The target is an EthD family reductase from Gammaproteobacteria.

Target sequence: MSVILYVSYTGTAQDRFDREYYSHKHVPMVIEAWKACGLVSAQALYPLSLDENQPGTVAICECVFRDEAALEAALSAPGTPALVADVPNFTDLAGQHHRGAPL

Starting minibinder: EKEKKFKLYDASPEVKAIYKGLTEKNPEVLERLDENGVVRARLAIYRDKKTGELIFRMREIPKQ

Structure prediction before any mutation:
Amino acid sequence: MSVILYVSYTGTAQDRFDREYYSHKHVPMVIEAWKACGLVSAQALYPLSLDENQPGTVAICECVFRDEAALEAALSAPGTPALVADVPNFTDLAGQHHRGAPL
Amino acid sequence: EKEKKFKLYDASPEVKAIYKGLTEKNPEVLERLDENGVVRARLAIYRDKKTGELIFRMREIPKQ
């Protein structure tokens, strides 16, 4: 049974989030680091609009894994620290991890 | 068009607070666009009216 990891960034229109870098540099790094661990796909999504003052989801990445063991392996993979270290290159916001179960 | 729904089972109170007040009729919407600016994925985030649980509904739109 596949499992989903969502990585979300919460903020407003005033928070820095470099969409071009995230989509074309960071997410490809995620795929390269996690494909051997059983990552099936990763895709970045962005809001239609952001409020200047009310927090919302600035960006989210959907990461689909073959199974839960694959997700756990990815979180422990040797390439994962480099992904964490790359975050300041596109945002000062903290990423939040969420695991989803199919309905 | 393919649809997937997920229930988050580990959402923190902080995350749940951000999505308070969202409904299936008035969700937070995020999109992925392809290189031509065409929508290829649309994610709706909302609270289930009956259970209050946080729902992520993904709809993927194929090129053809």
């Amino acid at each position: 049974m596949s499992v989903i990891l969502y990585v979300s960034y919460t903020g407003t229109a005033q928070d820095r989030f470099d969409r071009e870098y995230y989509s074309h540099k960071h997410v490809p790094m995620v795929i390269e680091a996690w494909k051997a661990c059983g990552l099936v796909s990763a895709q970045a999504l962005y809001p239609l609009s952001l409020d200047e003052n009310q927090p919302g989801t600035v960006a989210i990445c959907e990461c689909v894994f073959r199974d839960e063991a694959a997700l756990e392996a990815a979180l422990s993979a040797p390439g994962t620290p480099a992904l964490v270290a790359d975050v300041p290159n596109f945002t000062d916001l903290a990423g939040q991890h969420h695991r989803g179960a199919p309905l | 068009e393919k649809e997937k729904k997920f229930k988050l089972y580990d959402a923190s109170p902080e995350v749940k607070a951000i999505y308070k007040g969202l409904t299936e009729k008035n969700p937070e919407v995020l999109e992925r666009l392809d290189e031509n600016g065409v929508v290829r994925a649309r994610l709706a985030i909302y609270r289930d009216k009956k259970t209050g649980e946080l729902i992520f509904r993904m709809r993927e739109i194929p090129k053809q």

All structures and outcomes here are computed predictions, and no binding has been measured.

The first variant makes L43Y in the binder's third strand, where leucine rests against target Y6 and I60. It is inferior by the score. The tyrosine leaves both residues to lie against target L45 and hydrogen-bond to E62, while binder K4 and M58 lose their contacts with that glutamate. A larger, polar-tipped ring probably fits the hydrophobic patch less well, so the start remains the working design.

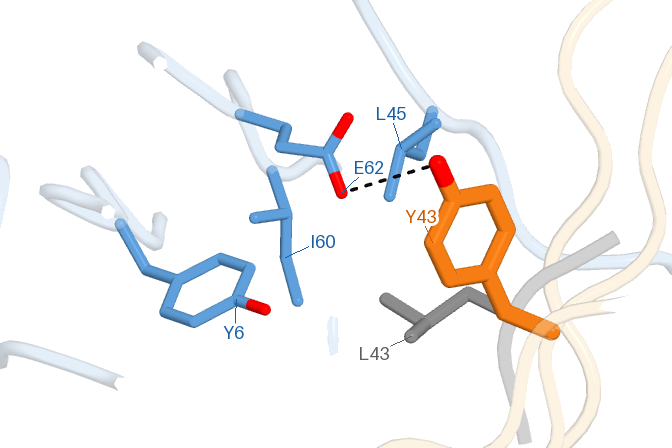
Binder L43Y near target Y6, L45, I60 and E62, with the old side chain gray, the new one orange and target residues blue. These views use one predicted model apiece and draw its polar contacts as dashes; the text counts only contacts that most of the models share.

Next come R42M, I55M and M58L. Binder R42 grazes target L45, I55 leans on target L103, and M58 lies against target L45 and E62. The score finds this variant far inferior. No reliable binding arrangement emerges, so contacts cannot show which mutation is responsible.

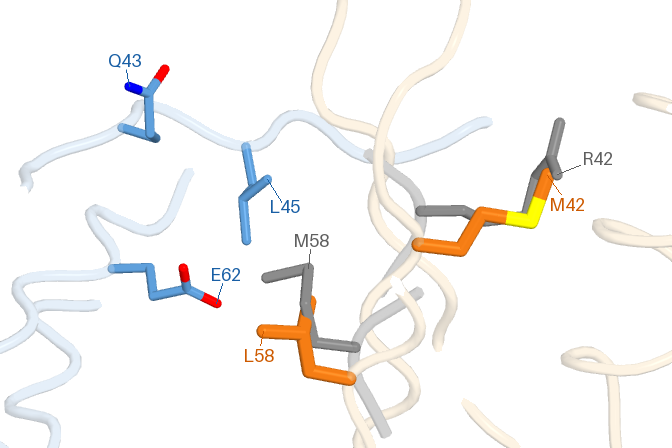
M58L and R42M, with target Q43, L45 and E62.

K7L, R42E and F56W follow. Binder K7 makes a backbone hydrogen bond with target A101 and touches L103, R42 has only its faint contact, and F56 sits on target Y6 and I60. The variant is inferior. Leucine preserves the lysine's contacts, tryptophan additionally reaches target H98, and glutamate has no steady partner. Binder K4 loses its salt bridge to target E62, but the cause of the decline is unclear.

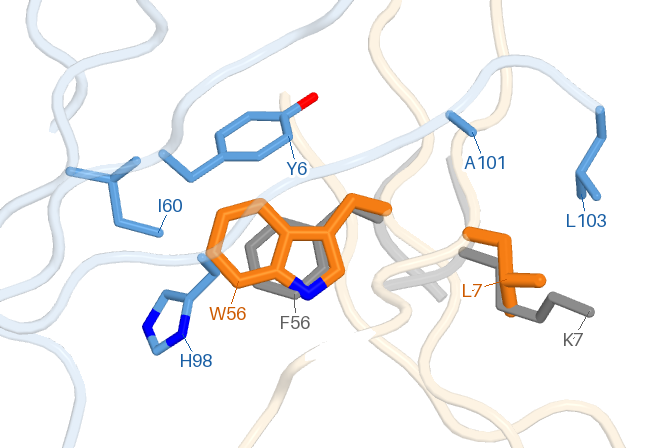
K7L and F56W, with target Y6, I60, H98, A101 and L103.

Another variant combines I18P, E28F and L30I. Binder I18 touches target T10, E28 hydrogen-bonds to target T57, and L30 nestles among target L45, Y46, P47, T57, A59 and I60. The result is far inferior by the score, with no dependable complex predicted. Proline could disrupt the helix, phenylalanine cannot make the glutamate's hydrogen bonds, and isoleucine reshapes a closely surrounded side chain. Any of these might suffice.

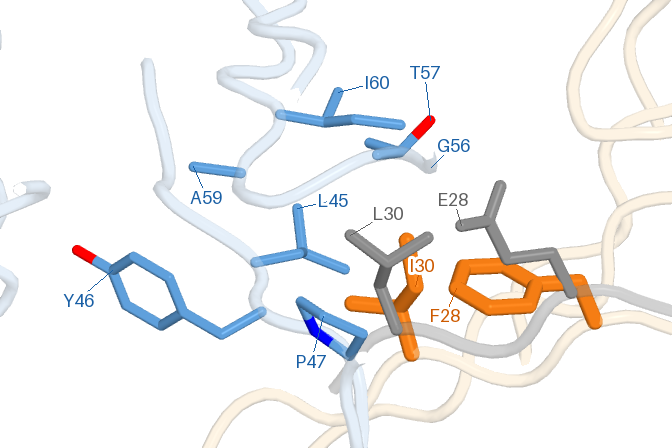
L30I and E28F, with target L45, Y46, P47, G56, T57, A59 and I60.

R32F alone replaces a second-strand arginine that hydrogen-bonds to target Q43 and rests on L45. This variant is far inferior, and its placement on the target becomes uncertain. The site likely needs a flexible polar side chain, since a rigid phenyl ring offers the glutamine no hydrogen bond.

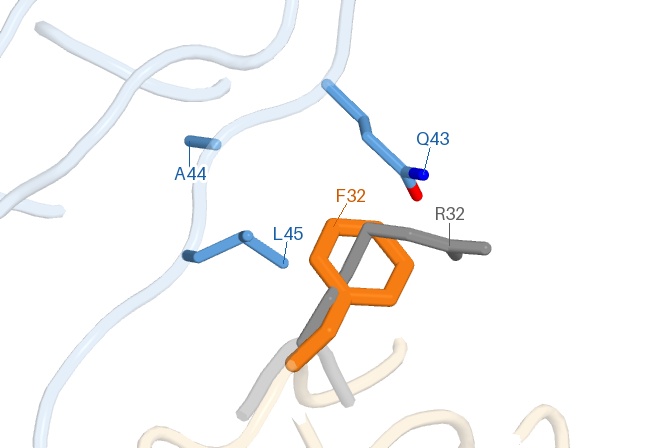
R32F, with target Q43, A44 and L45.

K7F and M58A change the lysine beside target A101 and L103 and the methionine on target L45 and E62. By the score, the variant is about level with the working design, which stays. Phenylalanine keeps the backbone bond and adds packing on target A101, while alanine only brushes target Y6 and E62. Either both changes matter little or their effects cancel.

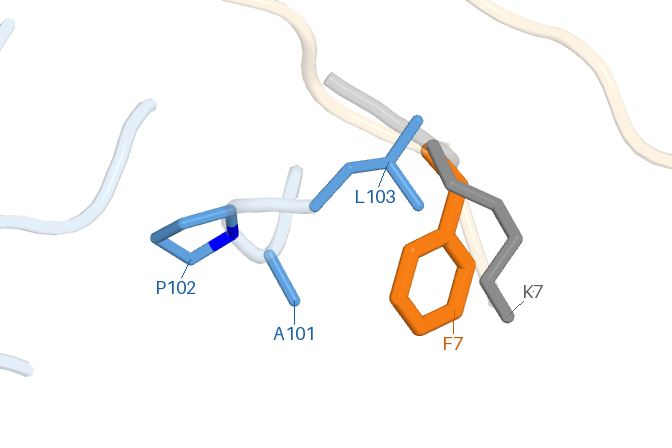
K7F, with target A101, P102 and L103.

K2R, K5R and K7P alter the binder's first strand and the following loop. K2 has no steady partner, whereas K5 and K7 make backbone hydrogen bonds with target L103 and A101, respectively. The variant is superior by the score and becomes the working design. Both backbone bonds disappear, although R5 still touches target L103. Binder K4 trades its salt bridge for packing on target I4, and F6 moves from target I4 and P102 to H98 and R99. Proline, lacking a backbone NH, may encourage the strand to settle differently, but its role is not isolated.

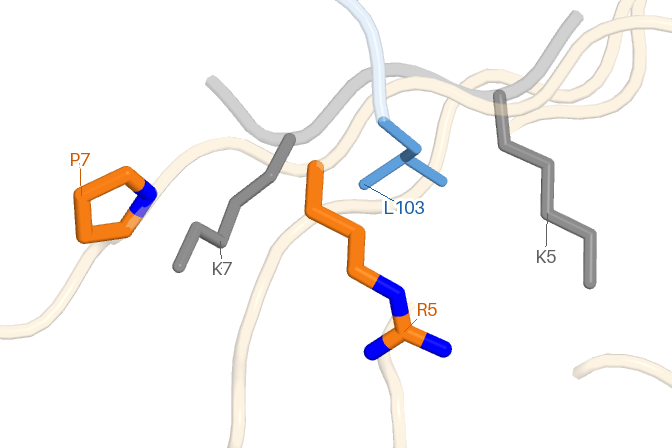
K5R and K7P near target L103, with the old binder laid onto the new pose.

On this background, I45D and E60D change an isoleucine that skims target I60 and a glutamate that hydrogen-bonds to target Q43. The variant proves far inferior, and the prediction finds no convincing fit. A charge at binder position 45 may be poorly tolerated near hydrophobic surface, or the shorter acid at 60 may fall short of its partner.

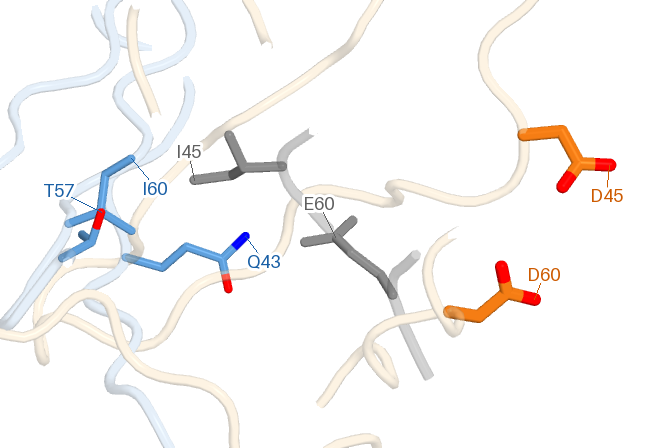
E60D and I45D on the earlier design's pose, with target Q43, T57 and I60.

E28L, R42M and M58E replace the binder's hydrogen-bonding partner for target T57, the arginine grazing target L45, and the methionine beside target L45 and E62. The score marks this combination as far inferior. Again there is no trustworthy structure. Leucine gives up the side-chain hydrogen bonds, and the new glutamate could repel target E62. R42M also appeared in an earlier variant with this outcome, so it remains a suspect too.

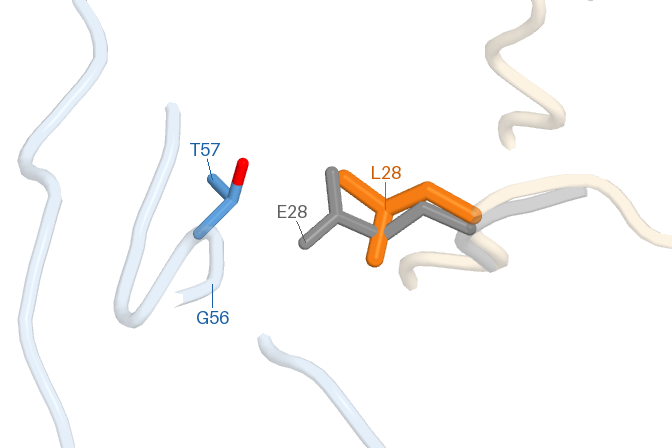
E28L on the earlier design's pose, with target G56 and T57.

K4M and V15E come next. Binder K4 now lies on target I4 and P102, and V15, in the helix, only just reaches target Q96. This pair is superior by the score, and both mutations enter the working design. Methionine spreads across target I4, Y6, G100, A101 and P102, while glutamate hydrogen-bonds to target S8 and H98 and lies along Q96. Each plausibly suits its surroundings, with a flexible hydrophobic chain on a largely nonpolar patch and an acceptor among polar groups, though their contributions cannot be separated.

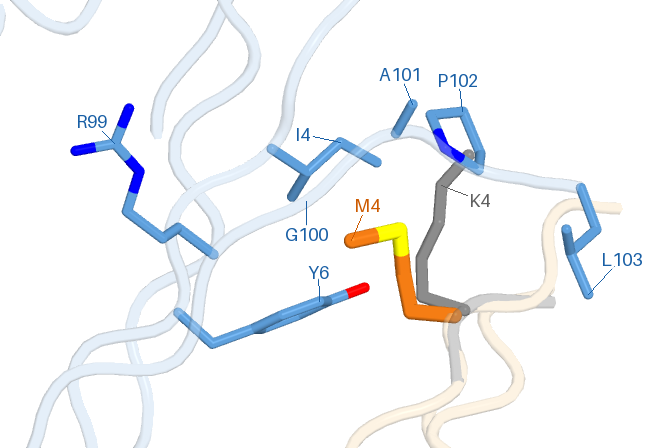
K4M, with target I4, Y6, R99, G100, A101, P102 and L103.

In the updated design, binder R2 forms a salt bridge with target E62, E3 makes a backbone hydrogen bond with target L103, and E14 touches target T10. Changing them through R2A, E3I and E14P gives an inferior variant. None of the replacements holds a steady contact, and those losses probably outweigh a new hydrogen bond from binder S12 to target Q96.

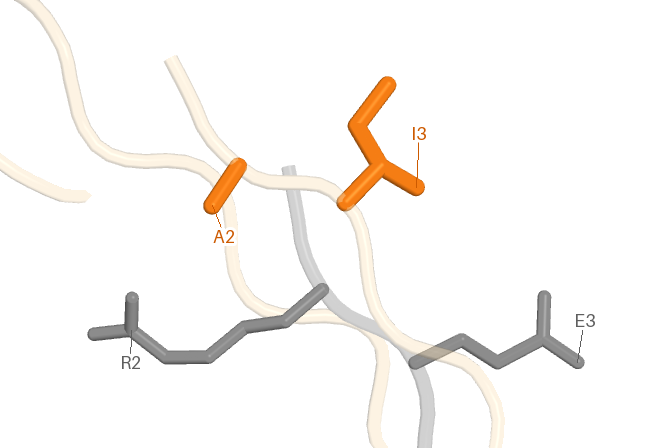
R2A and E3I, with the old binder laid onto the new pose and no target residue close enough to draw.

R2L and E15N replace that same salt-bridging arginine and the glutamate bonded to target S8 and H98. By the score, this variant is inferior. Leucine settles on target P102, and asparagine hydrogen-bonds to target T10 instead of the previous partners. Losing the charge pair, the glutamate's bonds or both could explain the drop.

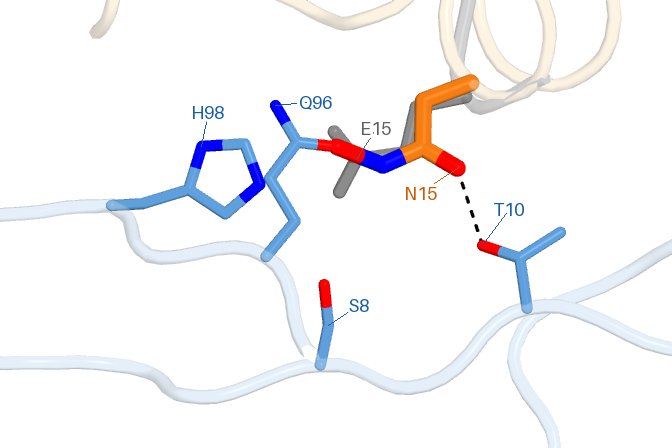
E15N, with target S8, T10, Q96 and H98.

E15S revisits the glutamate, together with A41Q at an alanine in faint contact with target Q43 and L45. The score is essentially unchanged, and the working design stands. Serine hydrogen-bonds to target T10 and Q96. Glutamine packs against target Q43, which loses its bond to binder E60. Position 15 thus seems to allow another polar arrangement, at least alongside A41Q.

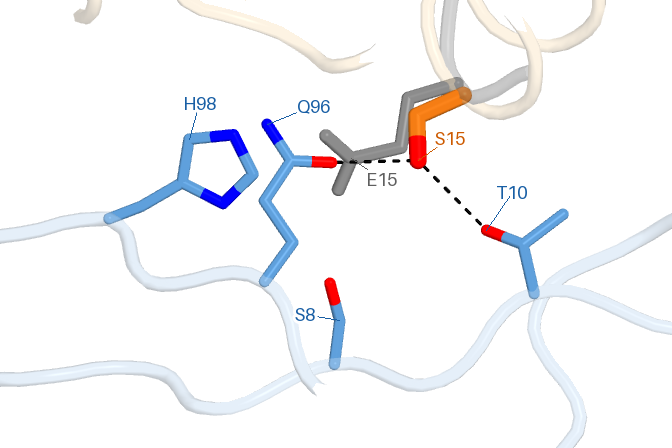
E15S, with target S8, T10, Q96 and H98.

M4F, E14S and L30I change the methionine on the patch around target I4, the glutamate touching target T10, and the leucine enclosed by target L45 and its neighbors. The variant comes out far inferior. Phenylalanine and serine keep their predecessors' partners, but isoleucine loses target A59, and binder V29 loses target L48. These small shifts do not fully explain so large a fall, although both variants containing L30I fare very poorly, hinting that leucine's shape matters.

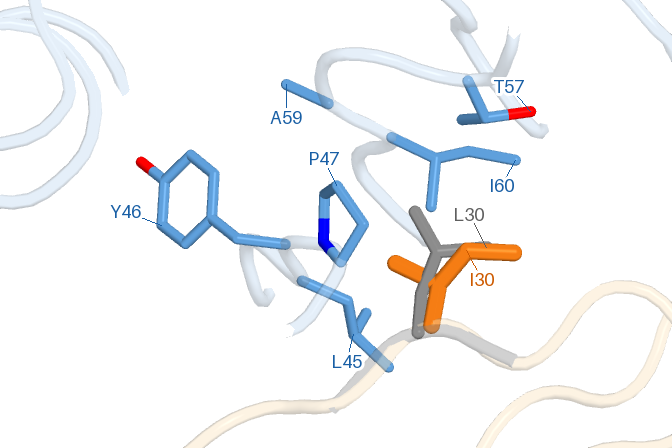
L30I, with target L45, Y46, P47, T57, A59 and I60.

E3N, E15D and L43H act on the binder residues contacting target L103, target S8 and H98, and target Y6 and I60, respectively. This set is far inferior by the score and yields no well-defined complex. Histidine at 43 may, like tyrosine, suit the hydrophobic patch poorly, but the other mutations could contribute.

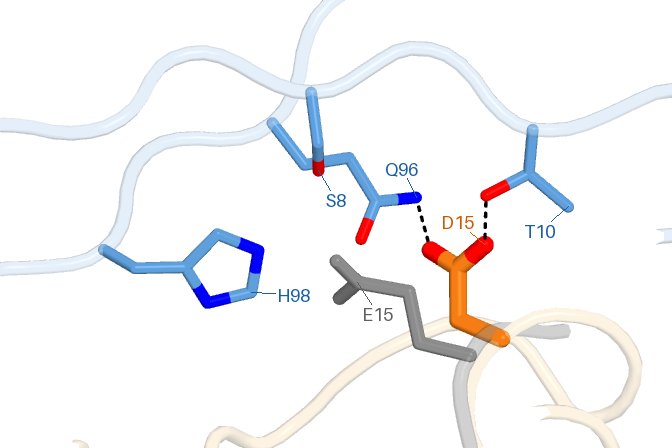
E15D, with target S8, T10, Q96 and H98.

A11M lengthens a binder loop residue that scarcely reaches target H98. The variant is superior by the score and becomes the working design. Methionine packs against the histidine, probably covering surface that alanine left exposed. Binder E60 also no longer sits close to the like-charged target E62, which may help.

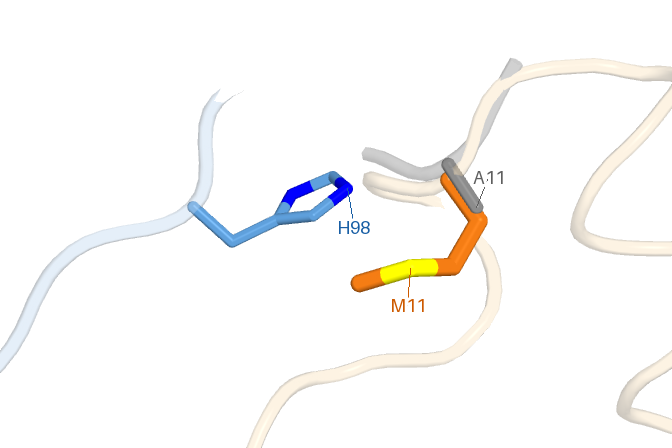
A11M, with target H98.

The best design overall carries K2R, K4M, K5R, K7P, A11M and V15E. It is far superior to the start by the score, and its interface is predicted with confidence.

Final sequence: EREMRFPLYDMSPEEKAIYKGLTEKNPEVLERLDENGVVRARLAIYRDKKTGELIFRMREIPKQ

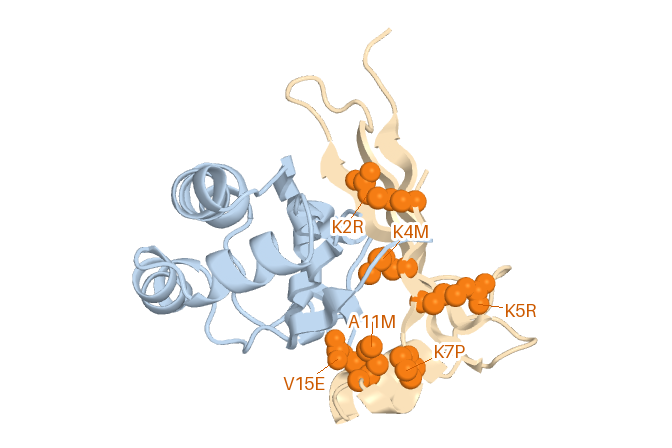
The final complex, with the target pale blue, the binder pale orange and side chains that differ from the start as orange spheres.

For this target, the predictions favor a hydrophobic center: binder L30 among target L45, Y46, P47, A59 and I60, with binder L43 and F56 on target Y6 and I60. Flexible nonpolar side chains suit the flanks, with binder M4 spanning target I4, Y6 and G100 to P102, and binder M11 joining F6 on target H98. Backbone hydrogen bonds tie binder E31 to target Y46 and binder E3 to target L103.

Around this packing, the predictions favor matched polar partners: binder R2 for target E62, binder E28 for target T57, binder R32 and E60 for target Q43, and binder E15 for target S8 and H98, with serine a possible alternative there. The clearest changes to avoid, each tested alone, are phenylalanine at binder position 32 and tyrosine at 43. Isoleucine at 30, nonpolar replacements at 2 or 28, methionine at 42, and proline within the helix also look unfavorable, though that evidence comes only from combined mutations.